The starting design is an antibody Fv modelled against a cyclophilin-like domain-containing protein from Bacillota. Structures and outcomes are all computed, not measured: each effect comes from comparing the scores of predicted interfaces.

Target: MKKIIILLCLVLLMTGCTKTSDEPTNESNENATENINTEDKKMQIEVKGNGKMIVYELNDSQAAKDLYAQLPLSMEVENFSTNEKVFYPPQKLNTQNTPLANADIGTLAYYSPWGDVVMFYDYFGKGGQLYELGLAISGQESIELLSGTIVITIKE

Starting design: VH: EVQLVESGGGLVQPGGSLRLSCATSGFILRNSVMSWVRQAPGKGLVWIGEVNMRSGVINYTPSLKDQFTISRDNAKNTLYLQMNSLRAEDTAVYYCTRSDLSFIIGRGPPFDYWGQGTLVTVSS VL: DIQMTQSPSSLSASVGDRVTITCRASQDVDDGLNWYQQKPGKAPKLLIYYADNLLSGVPSRFSGSGSGTDFTFTISSLQPEDIATYYCQQGYLVPLTFGQGTKLEIK

Numbering is sequential along each chain. Antibody residues are marked HC (heavy chain) or LC (light chain), and unmarked residues belong to the target.

The Fv sits around target W114, enclosing its indole with HC V33 (CDR-H1), HC N52 and V57 (CDR-H2), and HC L101, I104 and P109 (CDR-H3). CDR-H3 also covers target F80, E84, Y111 and F124. On one side, HC R30 and R54 form salt bridges with target E78, and HC S55 rests on Y88. On the other, LC Y92, L93 and V94 (CDR-L3) meet target P113 and the G127–Q129 loop.

## Design 1

HC N31->D/F103->L/G106->K is computed to be favorable and becomes the best design so far. HC positions 31 and 103 make no stable contact before or after. HC G106 has a main-chain hydrogen bond to target G128, whereas the lysine only grazes F80 and W114. The pose shifts, and neighboring HC R107 now lies against target F80, Y111 and W114, forming salt bridges with E84 and D116. This rearrangement may explain the gain, though no single substitution can be credited.

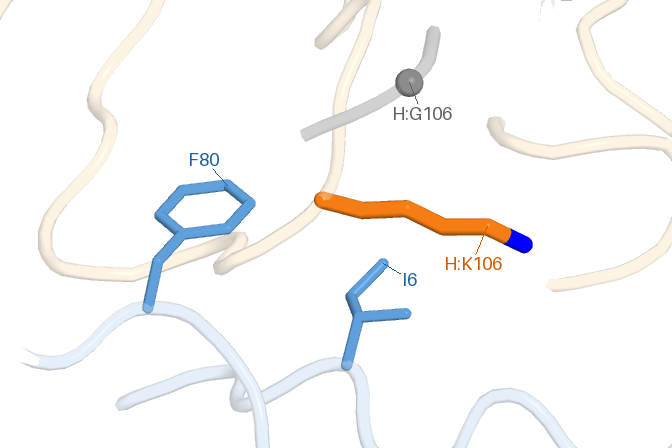
HC G106->K near target I6 and F80, with the old binder superposed on the new pose (old side chain gray, new orange, target blue). Here and below, any dashes link polar atoms that lie close in one sampled model; the discussion ignores those that don't recur across predictions.

## Design 2

With HC L103->Y/I105->T/R107->L, predicted affinity falls sharply. HC position 103 stays out of contact. HC I105 packs against target F80 and S81, but the smaller threonine only brushes F124. Leucine at HC 107 cannot pair with target E84 or D116 and scarcely reaches Y111 and F124. The pose moves, plausibly because CDR-H3 loses both charge pairing and packing.

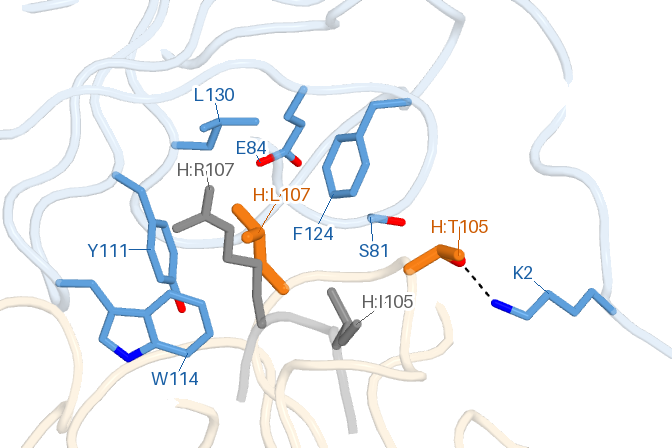
HC R107->L/I105->T with target K2, S81, E84, Y111, W114, F124 and L130.

## Design 3

HC N52->F/LC L93->E is far superior by the score, and both substitutions are carried forward. HC N52 touches only target W114, while the phenylalanine reaches Y88 as well, a natural fit between aromatic rings. LC E93 keeps the leucine's contact with target Q129 but not with G128, and HC N59 gains packing against P113. The added aromatic contact is a likely contributor, although the two substitutions are not separated.

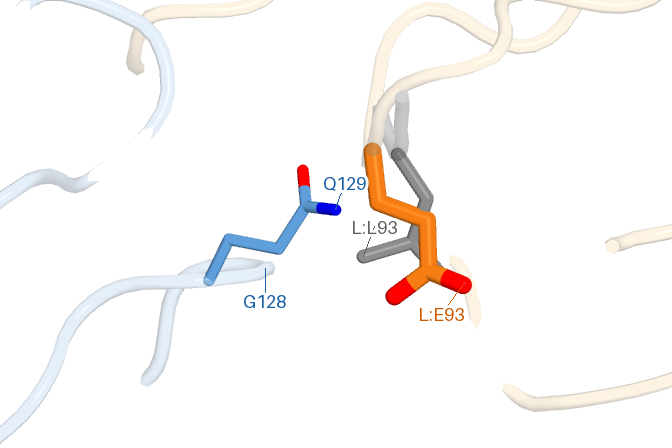
LC L93->E beside target G128 and Q129.

## Design 4

HC R30->H/LC Y92->E is computed to be strongly unfavorable. HC R30 has only a marginal contact with target E78 at this stage, and histidine has none. LC Y92 lies against target G127 and G128 and hydrogen-bonds to the G128 backbone, all of which glutamate loses. The pose changes, breaking the contacts of HC N59 with P113 and HC K106 with F124. Glycines expose flat backbone that suits a ring, so removing the tyrosine is probably the larger cost.

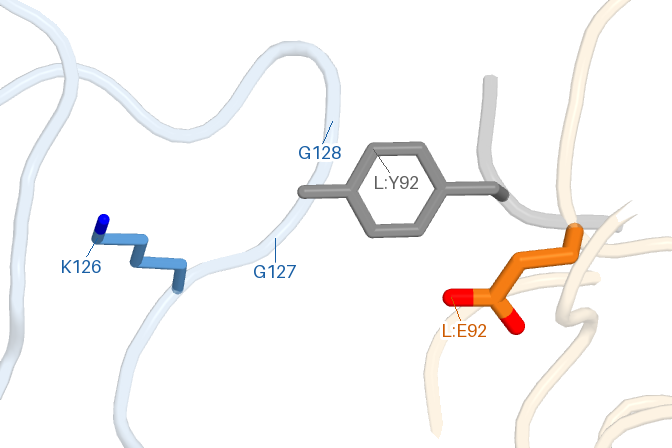
LC Y92->E beside target K126, G127 and G128.

## Design 5

Predicted affinity drops steeply for HC L101->P/R107->F. The model cannot place this variant with confidence, so its contacts are unknown. The substitutions remove the leucine that packs on target F80 and the arginine that pairs with E84 and D116. Proline may also distort CDR-H3.

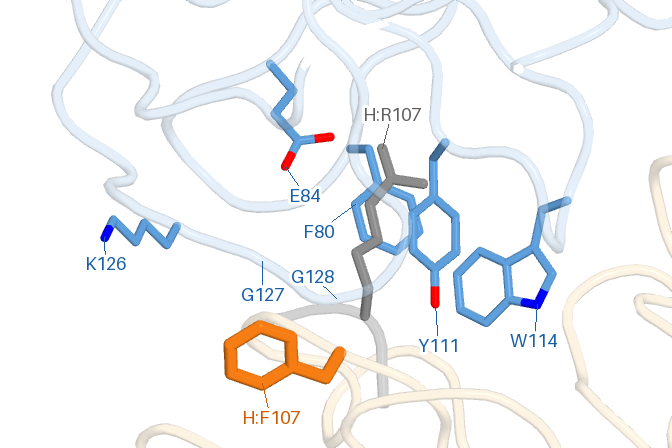
HC R107->F superposed on the earlier design's pose, with target F80, E84, Y111, W114, K126, G127 and G128.

## Design 6

Predicted affinity rises with HC P109->E/LC D31->K, making this the best design so far. HC P109 has by now only a slight contact with target W114. Glutamate forms a hydrogen bond with it, as suits a carboxylate near an indole NH, and HC R107 adds packing against F124. LC position 31, in CDR-L1, has no stable contact in either form. The new bond is a plausible cause, but an indirect effect of the lysine is not excluded.

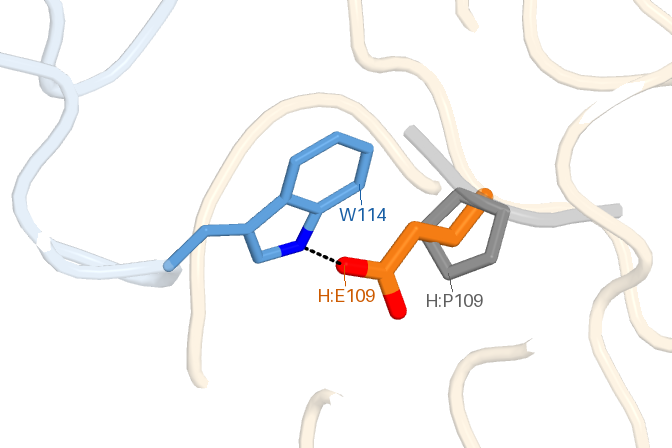
HC P109->E beside target W114.

## Design 7

HC S55->N/LC V29->I leaves the score essentially unchanged and is not retained. Like serine, the asparagine packs on target Y88 and hydrogen-bonds to the W114 backbone, so either small polar residue appears to serve. LC position 29 remains off the interface. HC R54 gains contacts with target E78 and Y88, without evident benefit.

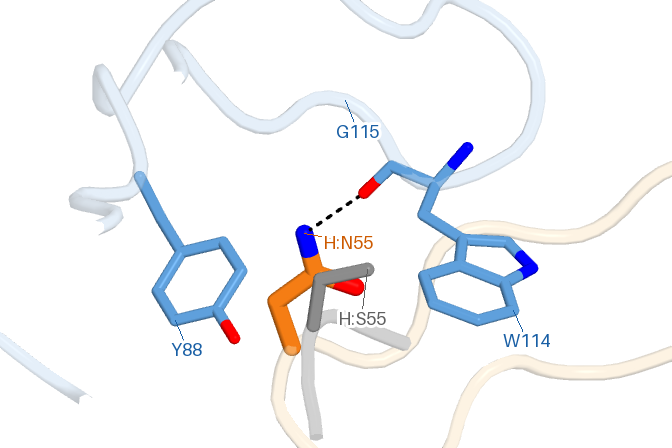
HC S55->N with target Y88, W114 and G115.

## Design 8

HC S32->N/F52->N/LC Y92->F is inferior by the score. HC position 32 makes no stable contact either way. Restoring asparagine at HC 52 keeps target W114 but gives up Y88. LC F92 still covers G127 and G128 but, lacking a hydroxyl, loses the hydrogen bond to the G128 backbone. Either loss could account for the decline.

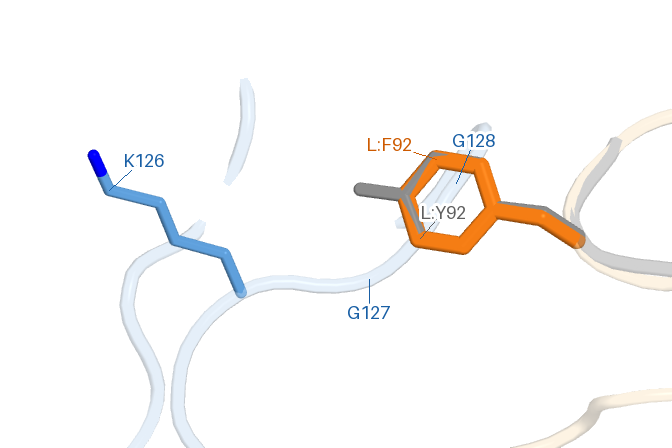
LC Y92->F beside target K126, G127 and G128.

## Design 9

For HC F52->L/S55->N/R107->H, the computed effect is markedly unfavorable. HC L52 reaches target W114 but not Y88, while HC N55 preserves the serine's contacts. Histidine at HC 107, shorter than arginine and mostly uncharged, retains only the packing on Y111 and F124. The salt bridges to E84 and D116 are lost, along with the F80 and W114 contacts and a hydrogen bond to the Y111 backbone. New hydrogen bonds from HC E50 to W114 and HC R54 to Y88 do not compensate. HC positions 52 and 107 are the likely causes.

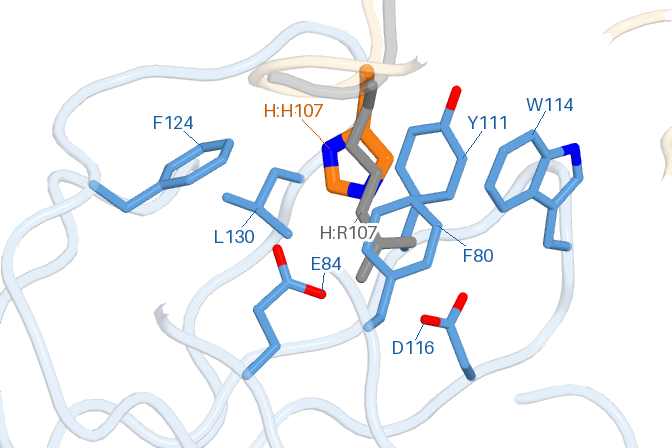
HC R107->H with target F80, E84, Y111, W114, D116, F124 and L130.

## Design 10

HC S32->T/S55->N is computed to be about neutral, and the best design so far stands. HC T32 stays clear of the target, as the serine does, and HC N55 again holds Y88 and the W114 backbone. Extra contacts from HC R54 to Y88 and HC E109 to W114 bring no clear gain.

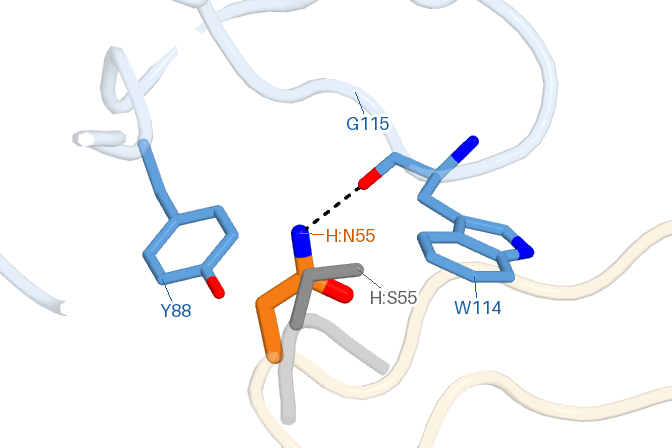
HC S55->N beside target Y88, W114 and G115.

## Design 11

Predicted affinity holds level with HC V33->I/S55->N, which is not adopted. Isoleucine packs against target W114 as valine does, suggesting room for a slightly larger aliphatic group, and HC N55 behaves as before. HC R54 trades its hydrogen bond to the N79 backbone for packing on Y88.

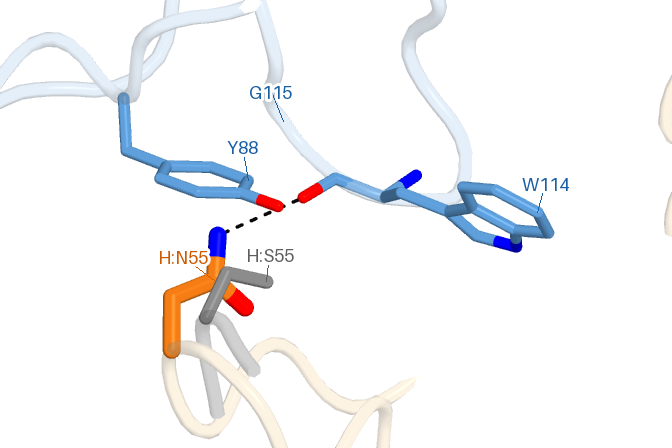
HC S55->N, shown with target Y88, W114 and G115.

## Design 12

HC R54->L/R107->M/LC Y92->F is far inferior by the score. HC L54 packs on target Y88 but loses the E78 salt bridge and the N79 backbone bond. HC M107 lies along Y111, F124, G127 and L130, yet cannot pair with E84 or D116. LC F92 again lacks the bond to G128, and the pose shifts. Hydrophobic contact seems a poor replacement for these polar interactions, though their individual weights are unresolved.

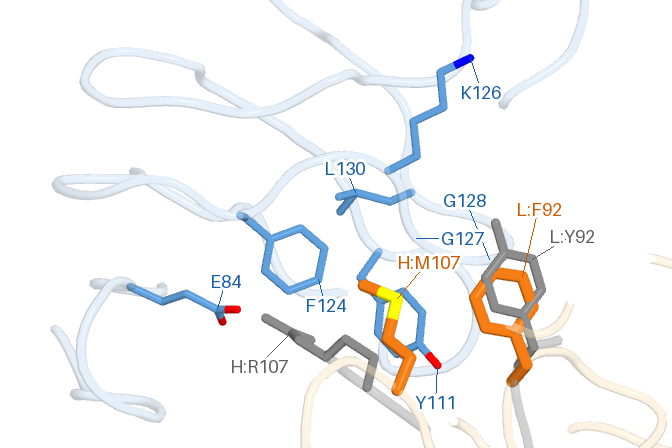
HC R107->M/LC Y92->F with target E84, Y111, F124, K126, G127, G128 and L130.

## Design 13

A large fall in predicted affinity follows HC R107->Y/E109->K. The tyrosine packs on target Y111 and F124 and hydrogen-bonds to E84, but forms no salt bridge. HC K109 loses the glutamate's bond to W114 and only skims Y111, P113 and W114. As the pose moves, HC R54 loses its bond to N79, HC I104 leaves W114, and HC K106 no longer packs on F124. A neutral hydrogen bond may be insufficient at this acidic site, although the charge reversal at HC 109 could also contribute.

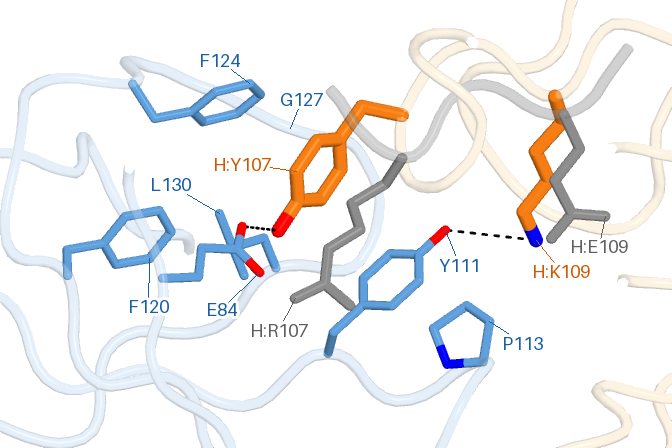
HC R107->Y/E109->K with target E84, Y111, P113, F120, F124, G127 and L130.

## Design 14

HC N59->T/LC V94->G ties with the best design so far by the score and is not kept. The threonine loses the asparagine's hydrogen bond to the target P113 backbone and retains only a light contact. LC G94 gives up packing on P113 but keeps its bond to Q129, which is made through its own main chain. LC E93 gains contact with G128, while HC R54 loses its bond to N79. Close contact with P113 therefore appears dispensable here.

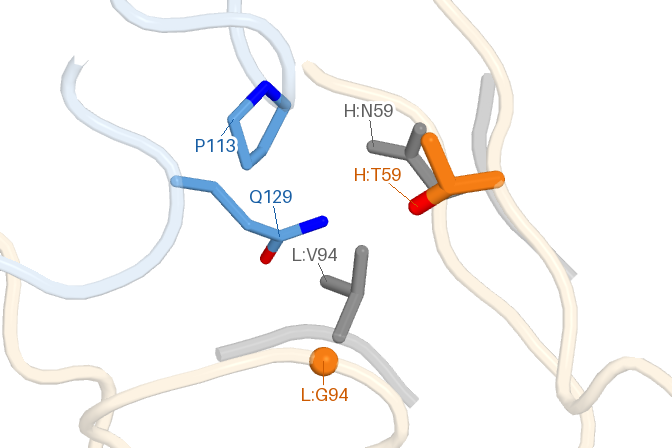
LC V94->G/HC N59->T with target P113 and Q129.

## Final design and target preferences

Design 6 is the best overall, with a confidently modelled interface and a far better score than the start. It carries HC N31->D/N52->F/F103->L/G106->K/P109->E and LC D31->K/L93->E.

Final sequence: VH: EVQLVESGGGLVQPGGSLRLSCATSGFILRDSVMSWVRQAPGKGLVWIGEVFMRSGVINYTPSLKDQFTISRDNAKNTLYLQMNSLRAEDTAVYYCTRSDLSLIIKRGEPFDYWGQGTLVTVSS VL: DIQMTQSPSSLSASVGDRVTITCRASQDVDKGLNWYQQKPGKAPKLLIYYADNLLSGVPSRFSGSGSGTDFTFTISSLQPEDIATYYCQQGYEVPLTFGQGTKLEIK

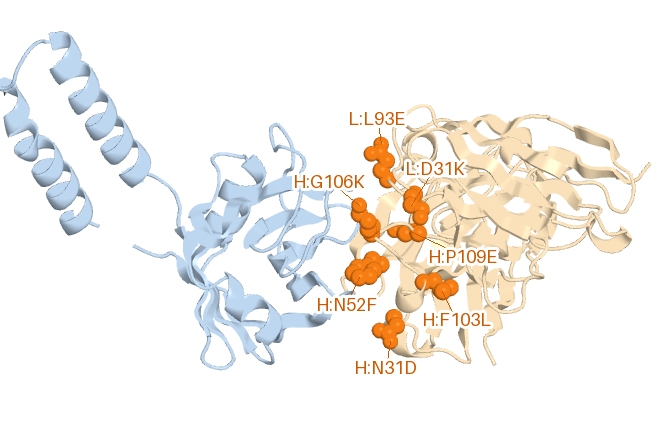
The final complex, with the target pale blue, the binder pale orange and side chains that differ from the start as orange spheres.

The predictions favor arginine at HC 107, where a long, cationic side chain can lie among target F80, Y111, W114 and F124 while pairing with E84 and D116. They favor a nonpolar enclosure for W114, built from HC V33, V57, L101 and I104, with HC F52 bridging to Y88 and HC E109 accepting a hydrogen bond. The target's glycine loop suits LC Y92, which offers both a ring and a hydroxyl. In the final model, HC R30 and R54 also pair with E78, and HC K106 bonds to the backbone of F124 and K126.

Conservative changes at HC 33 and 55, and smaller residues at HC 59 and LC 94, are computed to be tolerated without gain. The predictions argue against replacing HC R107, shrinking HC F52, or removing the ring or hydroxyl of LC Y92. Every design that replaces HC R107 scores far lower, although each carries other substitutions too, so these preferences remain inferences from combined changes.